The target is a lipocalin-like domain-containing protein from Ramlibacter.

Target sequence: MKVWLPAALLAAGALVSTCQAPGTGIEVTSATGFVGDPESLLPGTWLRESKAEGVTTRRILVLGADHRFREAVRVVDATGRTADYAHEGTWLYDGTNLKRKYTSVNGQPPSRLNLPFATFQISFDSPREFRGVDHIHGNEIHYRRVASDTQL

Starting binder: VKYYPAAIEIEDDDDEDIDDIFRRIANEGLSNKVPGLLEVDGDKLKVITMEEFTEKHNITEDEFDEIWDELWKEDIDGRIYAFTKKEVKKLQQ

A model of the two together, with the target as the first chain:
């Protein structure tokens, strides 16, 4: 039997938990030494820039405190051809993963020929940055917090 | 018997134009995949398609999607097991 299993990235960085301390809520300590509660840190506007397959991508992800998200994406190829996309859905944080389910892909219901789920194992380097691994594609991702009026 | 969310490859994409590439990159979901389930019964592994599962259990596709969604939500490892068509054929029994 051959079952695809991505190499589980070492989760040792998430092994340390700081339980309740005076004057603070429950906090989780990562291997990088940052202490924070991802559930409370995730709401906000986040920027990711990447390049793959000759396409440059700028992605603004808005995670609402109501567990809905909006995503604006600009893709540009080497000739300067450009396209913008606007997606929506719901998100949750399960203690390890940021899980998103798309409910609208560029204004339309998701295609039955694509699975509308994104799952990233994440850790926060600071309140303003998180990085992670897309377990399905094996890609590293990196988001930084930006102002709510940030443009593509 | 335990079920895990699975993704089954439709066919290799060998003729994507630039618009197809843009859409695939813009959408972080799994392109050219359909949902299925990995059934684990002890040492036995079986990939079940949505069509097989809905027919067997007399449920709708929307009901299957709900089951799949709950499995995905509950999986703390965040895994979706991906299978090629060849792998599914070998495990479809």

Every structure and binding outcome here is a computer prediction, not a measurement.

## Step 1: F22R, A26R, D75N

The binder's F22 lies across the target's V55, V75, D77, R81, A83 and Y85. A26, on the same helix, touches V73 and Y85, and its backbone hydrogen-bonds to R59. Binder D75 makes a backbone bond to target K99.

Together, the swaps are predicted to be strongly unfavorable. N75 keeps its bond, but neither arginine settles against the target, and the pose shifts. Long, charged side chains probably suit this largely hydrophobic patch poorly, though no single swap can be blamed.

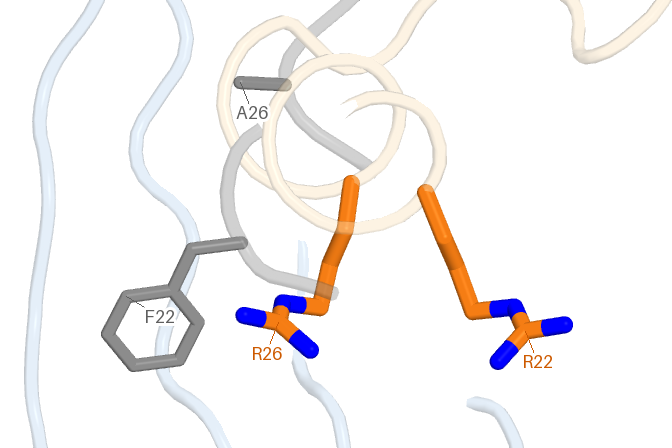
F22R and A26R, with the old binder laid onto the new pose: old side chains are gray, new ones orange, and target residues, blue in other close-ups, are too distant to draw. In every panel, a dashed line is a polar contact in that particular model; only those that persist from model to model count as bonds in the text.

## Step 2: E28D, L30V, P35M

Binder E28 forms salt bridges with the target's R48, R59 and R100. L30 and P35 both touch target L115, and L30 also reaches H137.

Given these swaps, the variant is expected to bind better than the starting design, and it becomes the parent sequence. D28 keeps the salt bridges and adds a backbone bond to target Y102, V30 trades H137 for I136, and M35 extends to F117. A snugger loop and extra hydrophobic contact may both help.

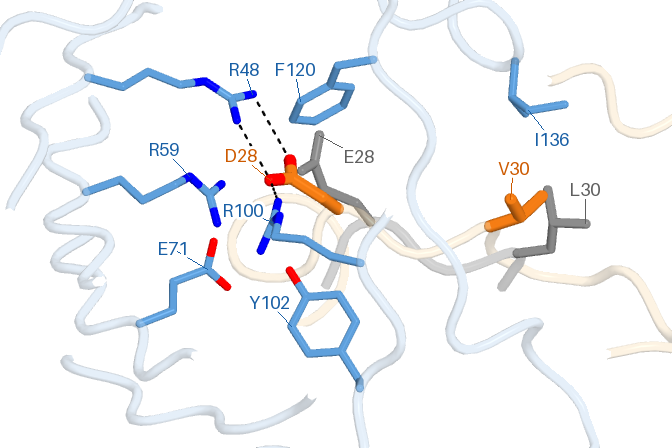
E28D and L30V among target R48, R59, E71, R100, Y102, F120 and I136.

## Step 3: D69T

D69, on the binder's third helix, forms a salt bridge with target K101. Introduce threonine and predicted binding improves, so this variant becomes the parent sequence.

T69 hydrogen-bonds to K101 and leans against F117, while binder D65 takes over the salt bridge. Threonine's hydroxyl and methyl seem well matched to a spot that is part polar, part greasy.

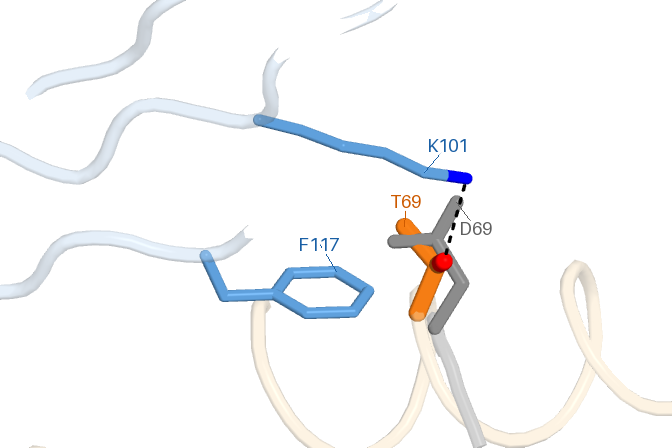
D69T beside target K101 and F117.

## Step 4: K33R

Binder K33, on the second strand, makes backbone bonds to target L113 and L115 and rests against L115. With arginine, modelled binding holds steady, and the parent sequence stays.

R33 loses the packing but keeps the bonds, suggesting that the backbone does most of the work here.

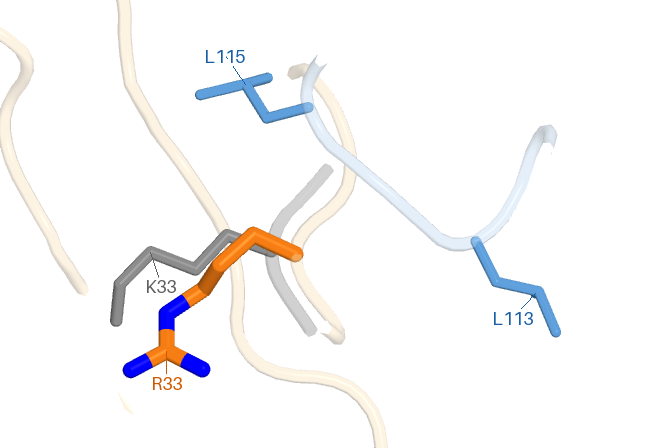
K33R beside target L113 and L115.

## Step 5: I18Q

I18, on the binder's first helix, touches target R81. Glutamine here has essentially no predicted effect and is not kept.

Q18 still meets R81 and adds a hydrogen bond to target D77. That bond may merely repay the cost of drawing a polar group away from water.

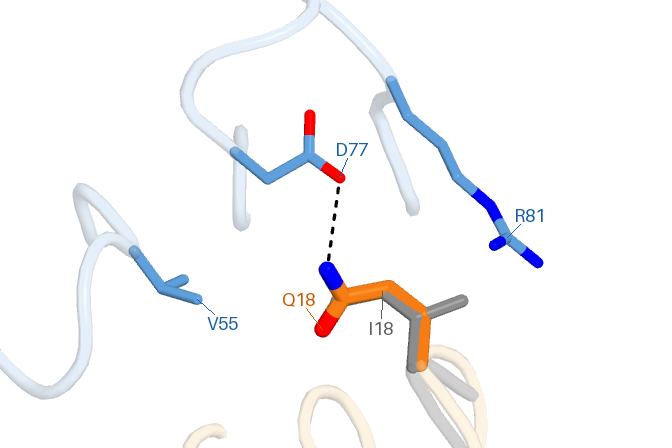
I18Q near target V55, D77 and R81.

## Step 6: F22Q, K33T, W72I

Binder F22 covers the patch around target V75, and K33 pairs with L113 and L115. W72 nestles against the target's K99, R100, K101 and F117 and hydrogen-bonds to T119.

This variant is expected to bind far more weakly than the parent sequence. T33 preserves its contacts, but Q22 only grazes its patch and I72 retains just a backbone bond to K99. Losing the aromatic rings is the likely cause, though their shares can't be separated.

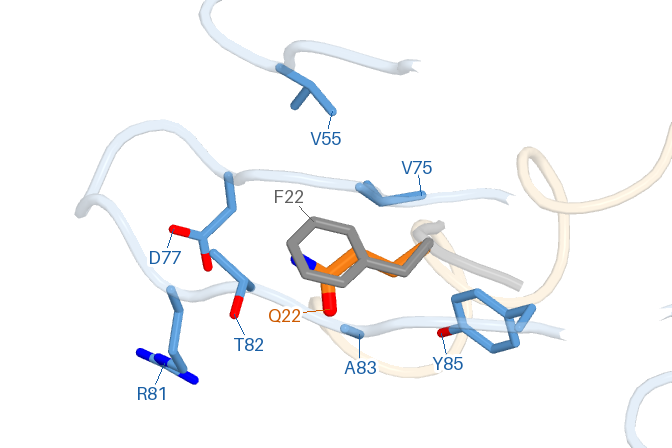
F22Q against target V55, V75, D77, R81, A83 and Y85.

## Step 7: R24Y

Binder R24 forms a salt bridge with target E53. Put tyrosine there and predicted binding declines.

Y24 finds no lasting partner, and binder I18 and F22 slip away from target R81. The charge pair probably helps seat the first helix.

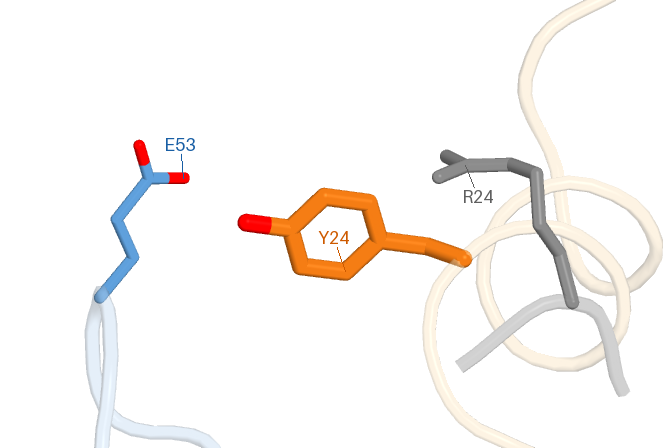
R24Y near target E53.

## Step 8: D28E, R79N, Y81F

Binder D28 sits among the target's R48, R59 and R100, while binder R79 and Y81 have no regular contacts. Computed binding stays level with the parent sequence, which is retained.

E28 keeps the salt bridges and adds a hydrogen bond to target Y143, while N79 and F81 stay uninvolved. Either acid appears to suit the arginine cluster, so the shorter side chain may not explain step 2's gain.

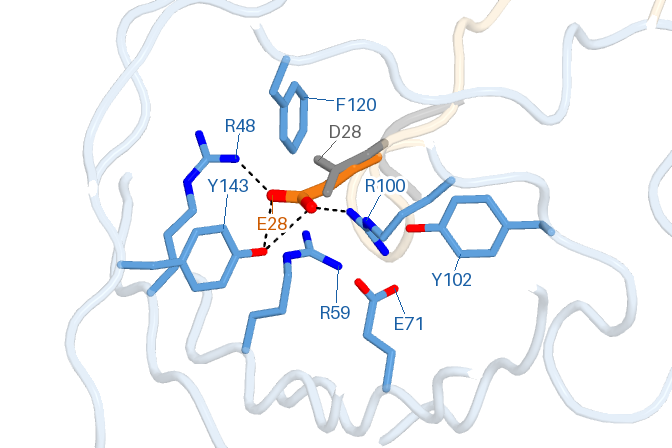
D28E with target R48, R59, E71, R100, Y102, F120 and Y143.

## Step 9: F22M

The binder's F22 spans the target surface from V55 to Y85. Methionine is predicted to make little difference and is not adopted.

M22 touches only target V75 and D77, yet that seems sufficient. Read alongside the arginine and glutamine variants, this suggests that hydrophobic character matters more than the ring itself.

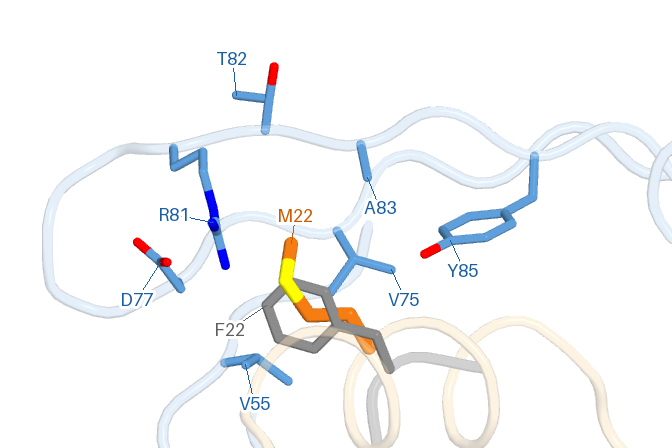
F22M against target V55, V75, D77, R81, A83 and Y85.

## Step 10: I10K

Binder I10 rests against target L113 from a loop. Given lysine, the variant is expected to fall short of the parent sequence in binding.

K10 still touches L113, but binder K33 loses its backbone bond to that residue. A charge beside the leucine may disturb the backbone pairing.

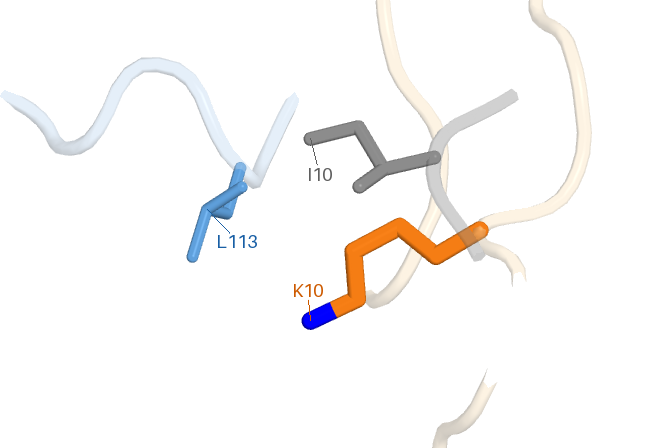
I10K beside target L113.

## Step 11: G78N

G78, in a binder loop, only brushes the target's N97, K99, T119 and H135. Introduce asparagine and modelled binding weakens.

N78 makes fuller contact with N97, T119 and H135, so the contacts don't explain the loss. Perhaps the loop needs glycine's backbone freedom.

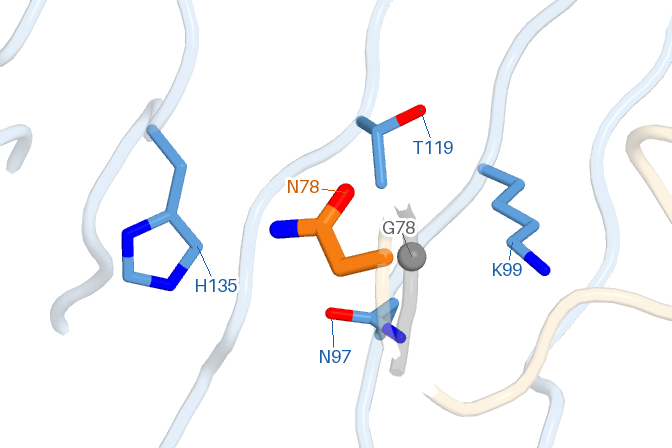
G78N among target N97, K99, T119 and H135.

## Step 12: R24Y, V40W, R79Q

Binder R24 pairs with target E53, while V40 and R79 have no consistent partners. Predicted binding deteriorates relative to the parent sequence.

W40 and Q79 add no firm contact, Y24 merely skims target H137, and binder F22 loses V55 and R81. This echoes step 7, making the missing salt bridge the leading suspect.

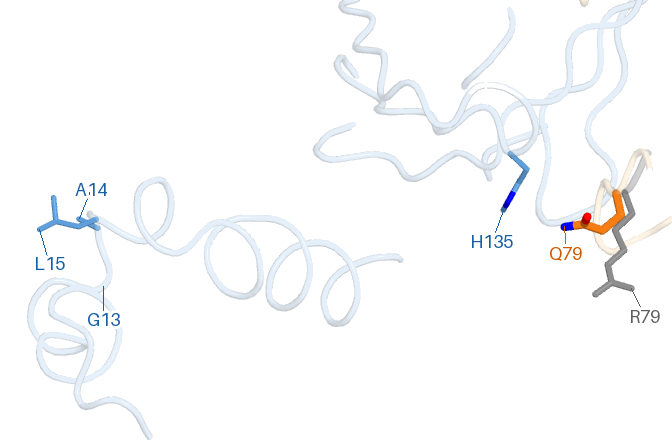
R79Q near target G13, A14, L15 and H135.

## Step 13: Y4V, V30S, D77N

Binder V30 touches target L115 and I136 and makes a backbone bond to L115. Binder D77 makes one to H135, and Y4 has no regular contact. The swaps have no clear predicted effect and are not carried forward.

S30 keeps its bond without the packing, N77 loosens its hold, and V4 stays uninvolved. A new backbone bond from binder G29 to target H137 may compensate.

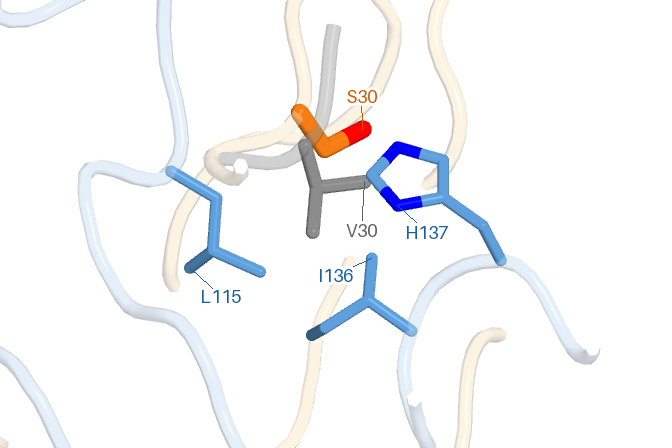
V30S near target L115, I136 and H137, with the old binder laid onto the new pose.

## Step 14: I80V, Y81L, A82M

Binder I80 leans on target I136, while Y81 and A82, on the fourth strand, make no stable contact. The variant is expected to bind about as well as the parent sequence, which stays.

V80 loses I136, but M82 picks it up, and L81 remains unengaged. One hydrophobic side chain apparently stands in for another.

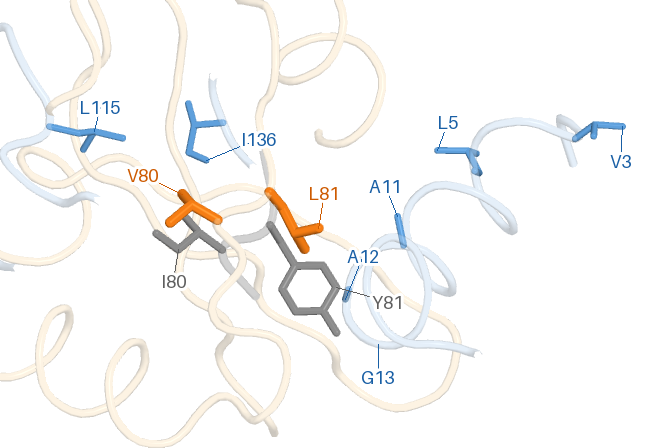
Y81L and I80V with target V3, L5, A11, A12, G13, L115 and I136.

## Step 15: G29P, L45I, E61D

Binder G29 lightly brushes the target's Y102, L115, F117 and H137. L45 touches target L5, and E61 forms a salt bridge with R112. Make these swaps and predicted binding drops sharply.

P29 presses against Y102 and P116, I45 loses L5, and the shorter D61 hardly reaches R112. Binder F22 and A26 also shed contacts. Proline may distort the loop carrying D28, but any of the swaps could contribute.

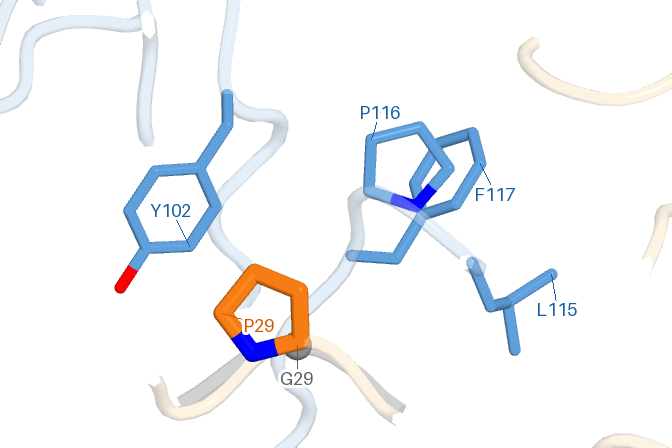
G29P near target Y102, L115, P116 and F117, with the old binder laid onto the new pose.

## Step 16: I18Q, W68L, K73D

Binder I18 touches target R81, W68 covers L115 and F117, and K73 lies against L92 with a backbone bond to K99. Computed binding falls far below that of the parent sequence.

Q18 again bonds to target D77, L68 retains only F117, and D73 nearly lets go. Binder K33 also loses its hold on L115. Since I18Q alone is neutral, W68L, K73D or both are probably responsible.

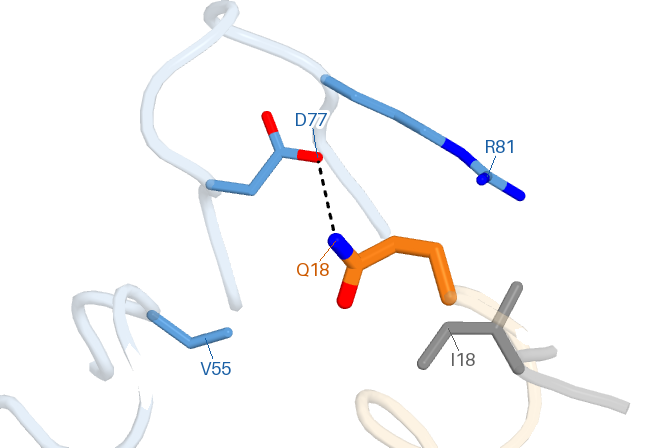
I18Q near target V55, D77 and R81.

## What the target wants

The best design comes from step 3. It carries E28D, L30V, P35M and D69T and is predicted to bind far better than the start, with a confidently modelled interface.

Final binder: VKYYPAAIEIEDDDDEDIDDIFRRIANDGVSNKVMGLLEVDGDKLKVITMEEFTEKHNITEDEFDEIWTELWKEDIDGRIYAFTKKEVKKLQQ

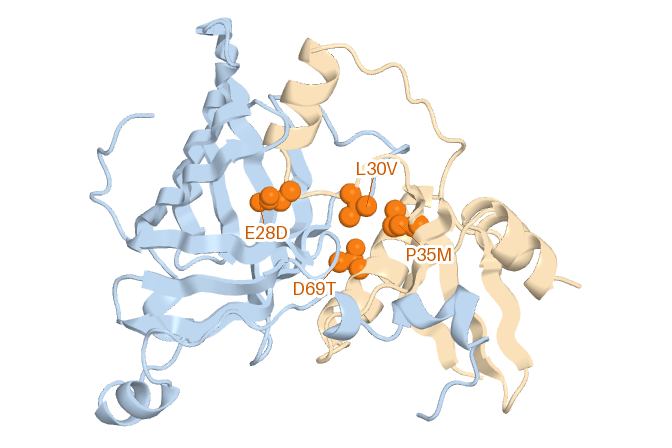
The final complex, with the target pale blue, the binder pale orange and the changed side chains as orange spheres.

On the binder's first helix, the predictions favor a hydrophobic residue at 22, phenylalanine or methionine, against target V75, and arginine at 24 for E53. In the following loop, they favor an acid at 28 for the target's R48, R59 and R100.

Binder residues 30, 32 and 33 engage target L113 to L115 through their backbones, and 30 and 33 tolerate other side chains. The preferred design surrounds this pairing with hydrophobic I10, M35 and W68. Along the third helix, threonine at 69 is favored over aspartate beside target K101 and F117.

The predictions argue against lysine at 10, tyrosine at 24 and asparagine at 78. More tentatively, because the evidence comes from combined swaps, they discourage polar residues at 22, arginine at 26, proline at 29, and shrinking W68, W72 or K73.